Scientist: The target is the putative HTH-type transcriptional regulator YbaQ from Stappiaceae, or possibly one domain of it.

Target sequence: MIEDMYLQPLNMSMADLAKVISPCPSAAEQLLSDDIYITAELALCLARAFDTTAQFWINMQVHYDMQQALVSPDFQAVLDRIKPIVEAGKPIQSTDNI

Starting minibinder: QKKKKISWFTAAILAVAAFREANKNADDDDDDSDDEAIREIRRVLKKYAPGFDPDFIDFLIRLLLQ

Here is the predicted structure of the unmutated complex.
Amino acid sequence: MIEDMYLQPLNMSMADLAKVISPCPSAAEQLLSDDIYITAELALCLARAFDTTAQFWINMQVHYDMQQALVSPDFQAVLDRIKPIVEAGKPIQSTDNI
Amino acid sequence: QKKKKISWFTAAILAVAAFREANKNADDDDDDSDDEAIREIRRVLKKYAPGFDPDFIDFLIRLLLQ
């Protein structure tokens, strides 16, 4: 399904899109990889190809990364152990309580 | 995570395509065409990127409308 990515509204394949951005071969290579990641280079190339801002593409990558980190149970356990340094004048709890 | 291209990337492409289709039909001085484009983008993102919350979808739409 995703491997045959067909950009239906645009009637394009992923290979067609890679040709559009081929003046930047590293971005084209990244686009065609199994492990797509929107770098700054790729975001700038997509921004030119689609007449958008690069920020549109970068913000989606950042949001996805945040979601992946937040649903990771191992990382959630780490986050739960980090306490705010300052909470509106509340005392910081001591590990000596008991 | 390594299996195939991520569905949110597909959603991003489809959202841009929906924006371009809706914008092709807009008159320059027609505010109602912006509402139609916004609804279509929102529909596409909700369908293909369900992990994107509504506030983030609204933010993305604002970036496209600039």

Colleague: Every structure and outcome here comes from computation rather than measurement.

Scientist: Should K to F at binder position 2 be considered a gain-of-binding variant?

Colleague: No, predicted binding is neutral. This loop lysine only grazes target D35. Phenylalanine rests against target Y64, but binder L14 loses target P9, and the changes may offset each other. The starting design remains the parent sequence.

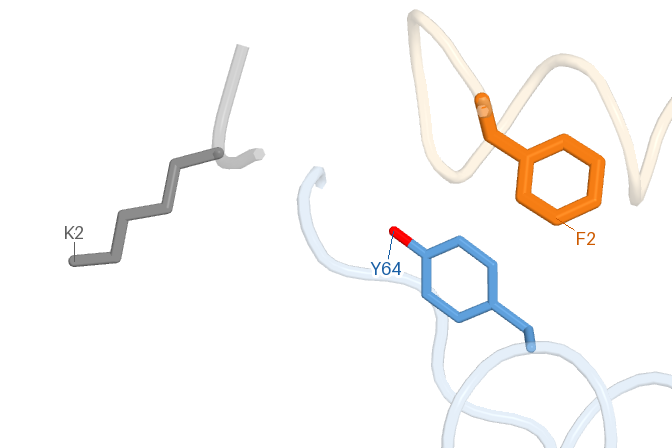
K to F at position 2, with the old binder overlaid on the new pose: old side chain gray, new one orange, target Y64 blue. Here and below, any dashes link polar atoms that lie close in one sampled model; the discussion ignores those that don't recur across predictions.

Scientist: If the binder carried L to M at position 14, A to G at 17 and F to Y at 59, would binding get stronger?

Colleague: No, it is expected to stay about the same, so the parent stands. In helix 1, M14 and G17 loosen their hold around target P9. In helix 3, the new hydroxyl of Y59 hydrogen-bonds to target N59, perhaps compensating.

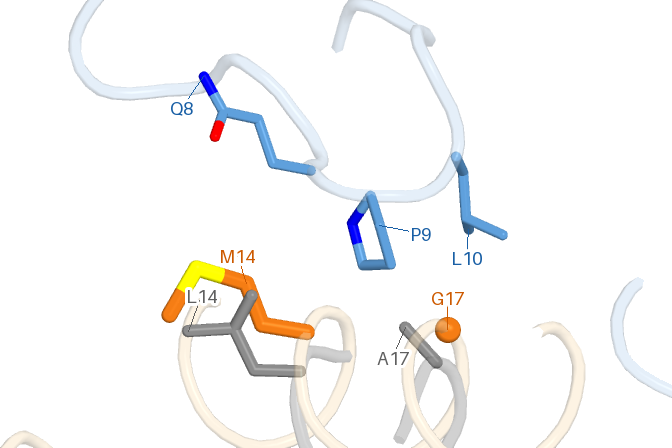
L to M at 14 and A to G at 17, with target Q8, P9 and L10.

Scientist: Tell me whether L to N at position 63 gains or loses affinity.

Colleague: It gains predicted affinity and becomes the parent sequence. Like leucine, this helix 3 asparagine lies against target F56 and N59, but it also reaches target M60 and hydrogen-bonds to N59. Pairing one amide with another probably suits this partly polar spot.

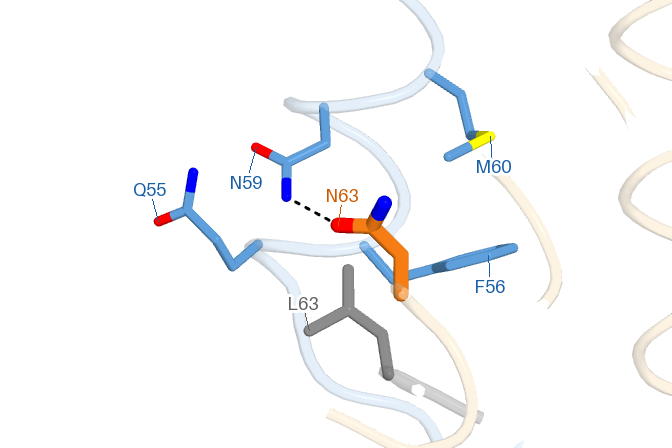
L to N at 63, with target Q55, F56, N59 and M60.

Scientist: Summarise the binding consequence of L to I at position 64.

Colleague: Unaltered binding in the model, so L64 stays. Both side chains contact target F56 from helix 3, and that ring seems indifferent to where they branch.

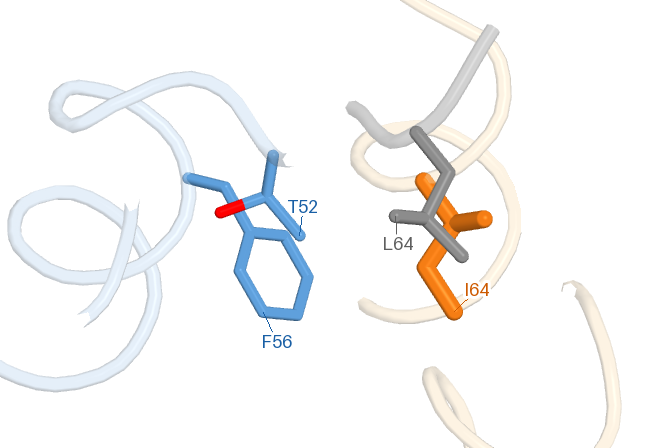
L to I at 64, with target T52 and F56.

Scientist: Predict how I to L at position 13, V to F at 16 and L to F at 64 shift affinity.

Colleague: Downward; affinity likely drops, and we keep the parent. Binder L13 retains target L7, F50 and W57 and adds M14, while F64 still meets target F56. Valine 16 nestles among target F50, T52, F56 and W57, but phenylalanine loses the last two. It may be too bulky, though this round cannot isolate it.

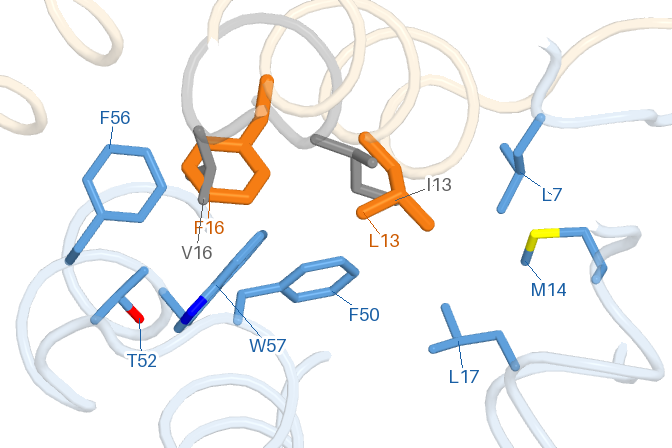
I to L at 13 and V to F at 16, with target L7, F50, T52, F56 and W57.

Scientist: Assess whether K to M at position 5, Y to W at 48 and F to A at 59 damage binding.

Colleague: They don't; modelled binding improves, and all three carry forward. In helix 2, W48 adds target Q8 to tyrosine's contact with P9. Binder M5 has no lasting partner, and A59 gives up target N59 and M60, keeping H63. A ring at 59 appears dispensable, but no single substitution can take the credit.

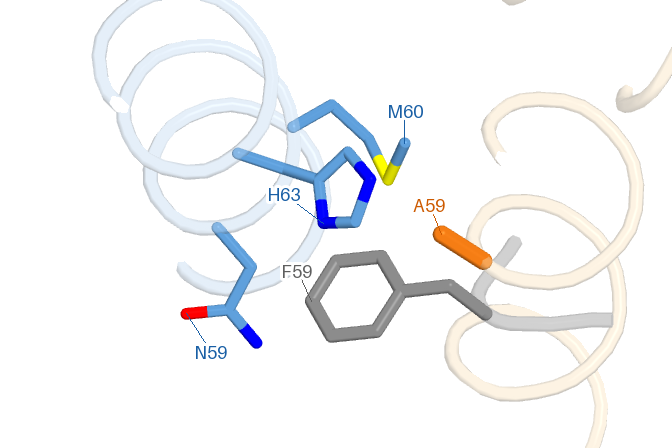
F to A at 59, with target N59, M60 and H63.

Scientist: Would I to K at position 6, A to L at 17 and I to V at 61 make a gain-of-binding variant?

Colleague: No, it is predicted to lose binding, so the parent stays. Binder K6 newly touches target I36, L17 keeps alanine's contact with target L10, and position 61 stays off the interface. Binder F56 loses target Y64, but contacts appear elsewhere, leaving the decline unexplained.

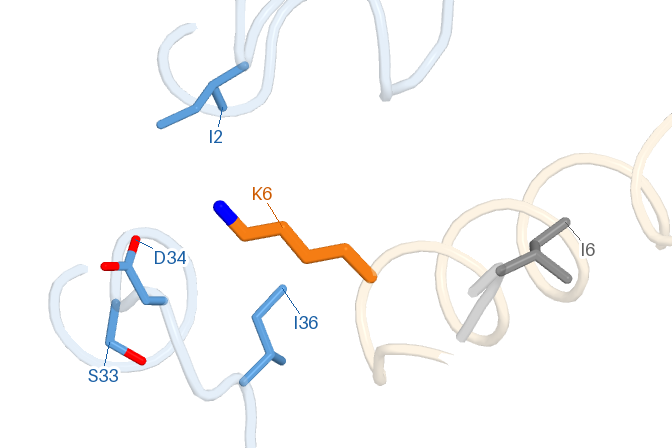
I to K at 6 near target I2, S33, D34 and I36, with the old binder overlaid on the new pose.

Scientist: With E to R at position 21, W to L at 48 and L to I at 60, would binding get stronger?

Colleague: Yes, the model says it would, and this becomes the parent sequence. Binder I60 keeps leucine's hydrophobic partners, target F56 and M60, while L48 retains only target P9. Binder A12 gains target W57. R21 makes no stable contact, though its charge might suit this acidic target. Their contributions can't be separated.

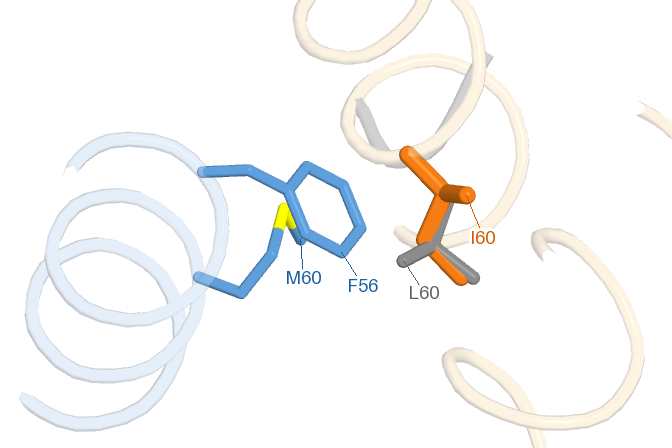
L to I at 60, with target F56 and M60.

Scientist: Does R to Y at position 20 gain or lose affinity?

Colleague: It loses a great deal of predicted affinity and is discarded. The helix 1 arginine forms a salt bridge with target D51. With tyrosine, the binder cannot be placed reliably, plausibly because a neutral ring cannot replace that charge pair.

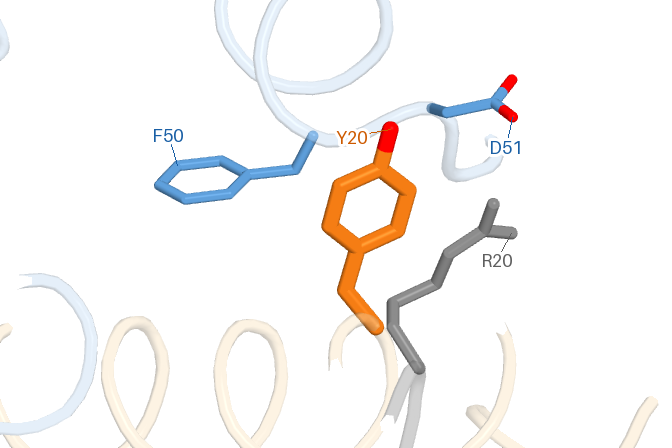
R to Y at 20, with target F50 and D51.

Scientist: Summarise the effect of I to L at position 6, I to P at 60 and N to K at 63.

Colleague: Sharply reduced binding is predicted, with no trustworthy pose, so the parent stands. In the parent, I6 touches target Y6, I60 covers target F56 and M60, and N63 bonds to target N59. Proline could disrupt helix 3, and lysine lacks the amide, so either may contribute.

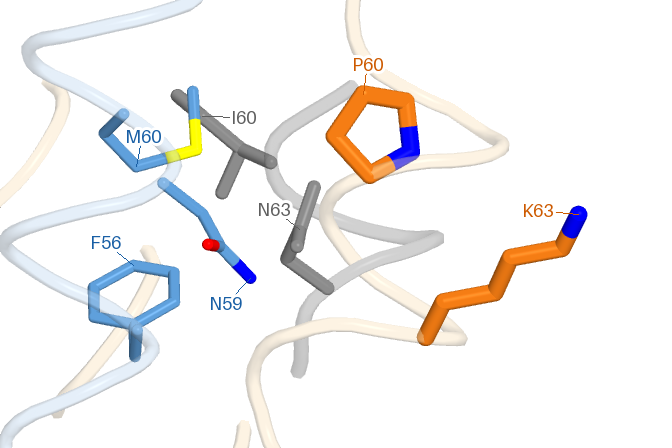
I to P at 60 and N to K at 63, overlaid on the earlier design's pose beside target F56, N59 and M60.

Scientist: Which way do I to K at position 6, W to V at 8 and V to A at 16 shift affinity?

Colleague: Downward; affinity likely drops, and none is kept. Binder K6 trades target Y6 for I36. The helix 1 tryptophan spans target I38, M60, Q61 and Y64, whereas valine just brushes Y64. A16 likewise withdraws from the target's aromatic cluster. Both smaller residues probably leave hydrophobic surface uncovered.

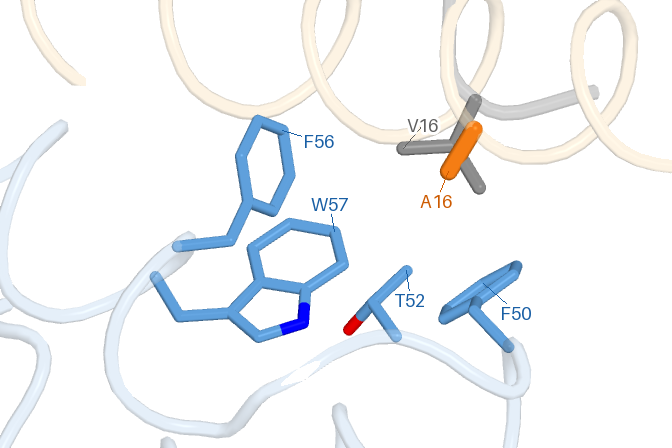
V to A at 16, with target F50, T52, F56 and W57.

Scientist: Does W to V at position 8 damage binding by itself?

Colleague: It does; predicted binding suffers badly, so W8 stays. Valine holds only target Y64, suggesting that this patch needs the broad indole ring. The contacts don't explain why the previous combination fares less badly.

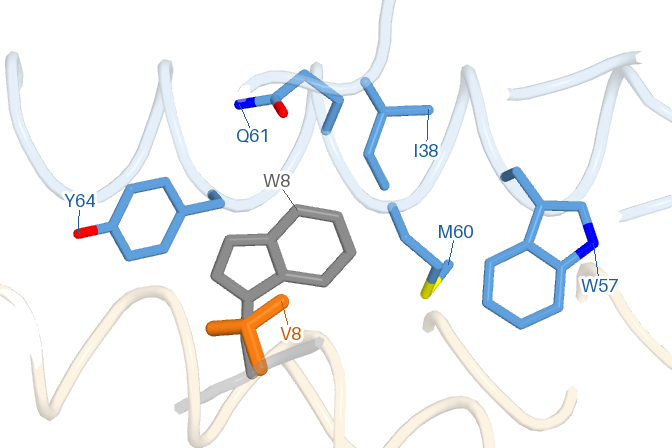
W to V at 8, with target I38, W57, M60, Q61 and Y64.

Scientist: Should F to L at position 9, R to N at 20 and L to Q at 64 count as a gain of binding?

Colleague: No, the computed loss is large, no dependable pose emerges, and the parent remains. Binder F9 fills a hydrophobic pocket of target M14, L17, L31, I38, L46 and W57, which leucine may underfill. N20 cannot form the salt bridge, and Q64 makes a partner of target F56 polar. Any could matter.

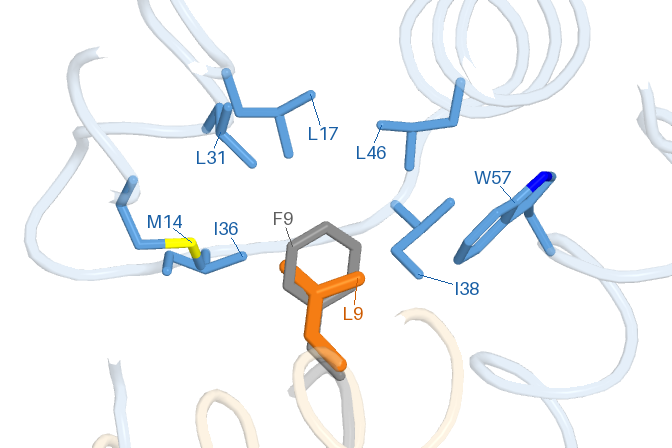
F to L at 9, with target M14, L17, L31, I38, L46 and W57.

Scientist: If the binder carried only A to L at position 17, would binding get stronger?

Colleague: No, it is expected to stay about the same, so A17 stays. Alanine now skims target L10. Leucine reaches target F50, but binder A12 loses target W57, so the extra bulk seems to bring no net benefit.

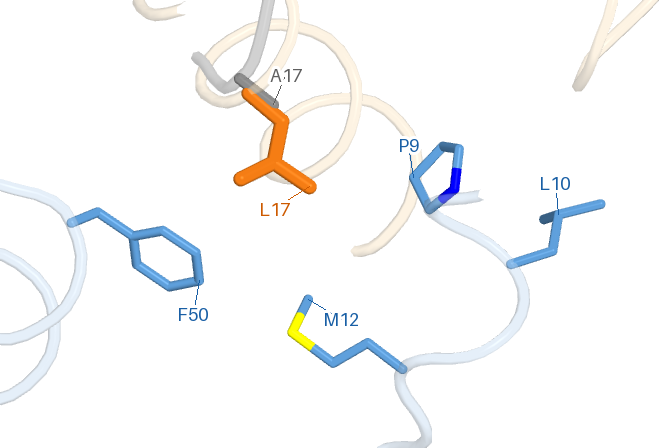
A to L at 17, with target P9, L10, M12 and F50.

Scientist: Tell me whether S to E at position 7, T to K at 10 and R to K at 20 gain or lose affinity.

Colleague: Together they lose predicted affinity, and the parent is unchanged. Binder K20 keeps the salt bridge and adds a hydrogen bond to target D51's backbone. Position 7 still has no regular partner, while K10 loosens threonine's contact with target Y6. Nearby, binder W8 loses target I38, M60 and Q61, which may explain the drop.

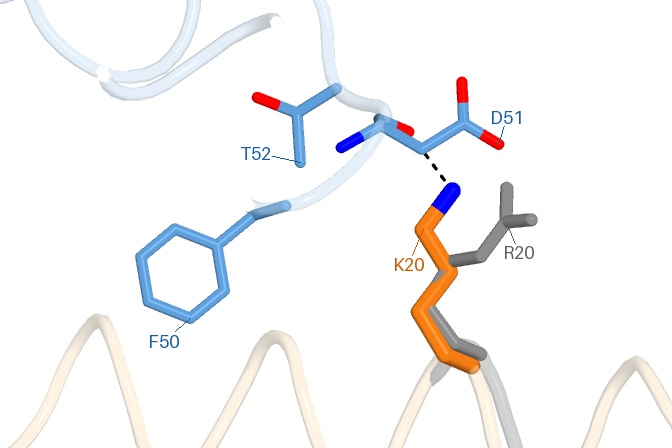
R to K at 20, with target F50, D51 and T52.

Scientist: Summarise the consequence of A to G at position 12, A to F at 17 and D to V at 53.

Colleague: Greatly reduced binding in the model, so none carries forward. Binder F17 packs against target L10 and F50, but G12 gives up alanine's snug contact with target F56 and W57 and may weaken helix 1. In the loop, V53 touches target Q67 without aspartate's hydrogen bond. The blame may be shared.

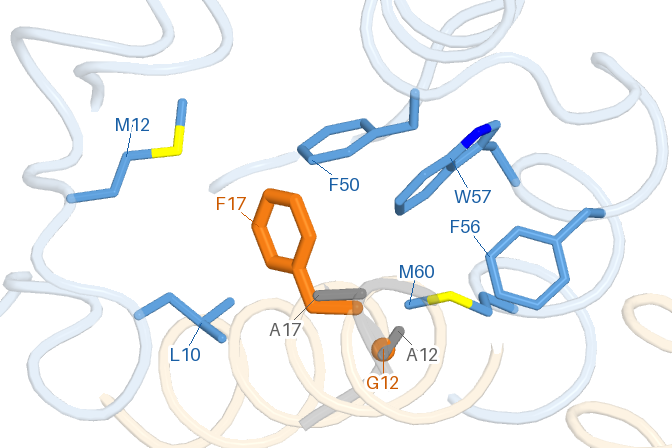
A to F at 17 and A to G at 12, with target L10, F50, F56, W57 and M60.

Scientist: Predict how R to G at position 20, D to E at 53 and L to D at 64 shift affinity.

Colleague: Steeply downward in the prediction, with no credible pose, so we keep the parent. G20 removes the charge facing target D51, E53 lengthens the partner of target Q67, and D64 would put a carboxylate against target F56. Losing the salt bridge might suffice, judging by the tyrosine round.

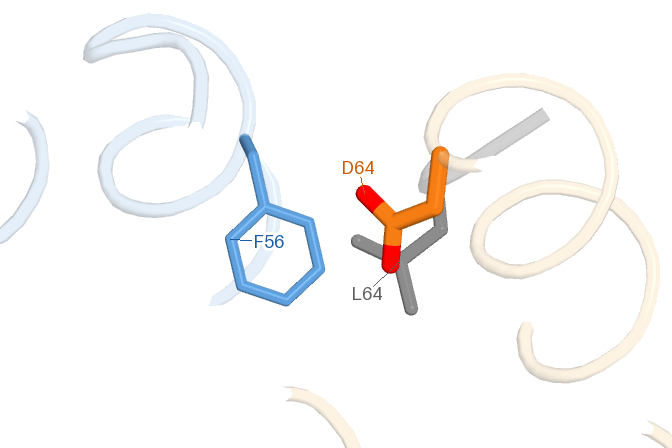
L to D at 64, with target F56.

Scientist: Assess whether R to K at position 20 alone damages binding.

Colleague: It doesn't; predicted binding improves, giving a new parent sequence. Lysine preserves the salt bridge with target D51, and its added hydrogen bond to that residue's backbone probably helps. The earlier loss with K20 therefore points to the accompanying substitutions at 7 and 10.

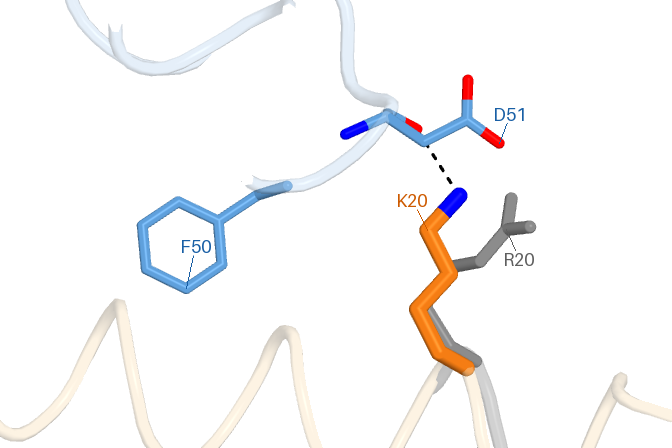
R to K at 20, with target F50 and D51.

Scientist: Is A to M at position 12 a gain-of-binding variant?

Colleague: No, a large loss is predicted, and A12 stays. Alanine sits against target F56 and W57, while methionine swaps F56 for M60. Binder F9 loses target W57, T10 loses target Y6, and L14 loses target L10. The longer side chain probably nudges helix 1 out of place.

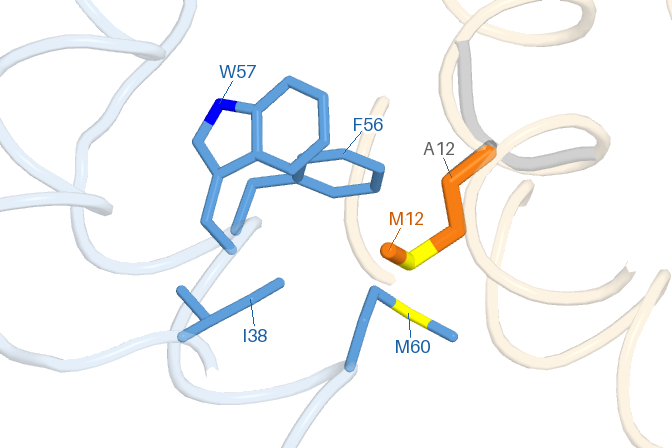
A to M at 12, with target I38, F56, W57 and M60.

Scientist: Which design comes out best overall?

Colleague: The one from round 18, predicted to bind far better than the start. Its substituted positions hold M5, K20, R21, L48, A59, I60 and N63.

Final sequence: QKKKMISWFTAAILAVAAFKRANKNADDDDDDSDDEAIREIRRVLKKLAPGFDPDFIDAIIRNLLQ

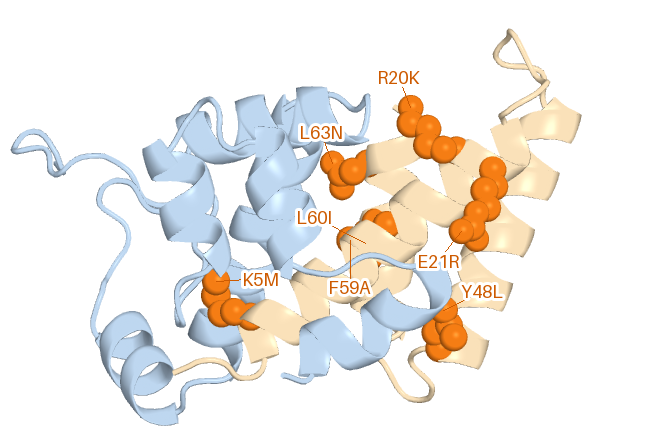
The final complex, with the target pale blue, the binder pale orange and side chains that differ from the start as orange spheres.

Scientist: What does this target want from a binder?

Colleague: The predictions favor a closely fitted hydrophobic face on helix 1. That means a broad W8 across target I38, M60, Q61 and Y64, a small A12 against target F56 and W57, and a positive charge at 20, preferably lysine, for target D51. Binder F9 fills the neighbouring pocket, and I13 and V16 meet target F50 and W57, though these three change only in combinations.

On helix 3, the predictions favor aliphatic residues at 60 and 64 against target F56, and asparagine at 63 to bond with target N59. Binder F56 covers target M60, H63 and Y64, while the loop's D53 bonds to target Q67. Positions 2, 17 and 59 appear more forgiving.

The clearest things to avoid are shrinking position 8, enlarging 12 and removing the charge at 20. Proline at 60, polar residues at 64 and resizing 16 also look risky, on evidence from combined substitutions.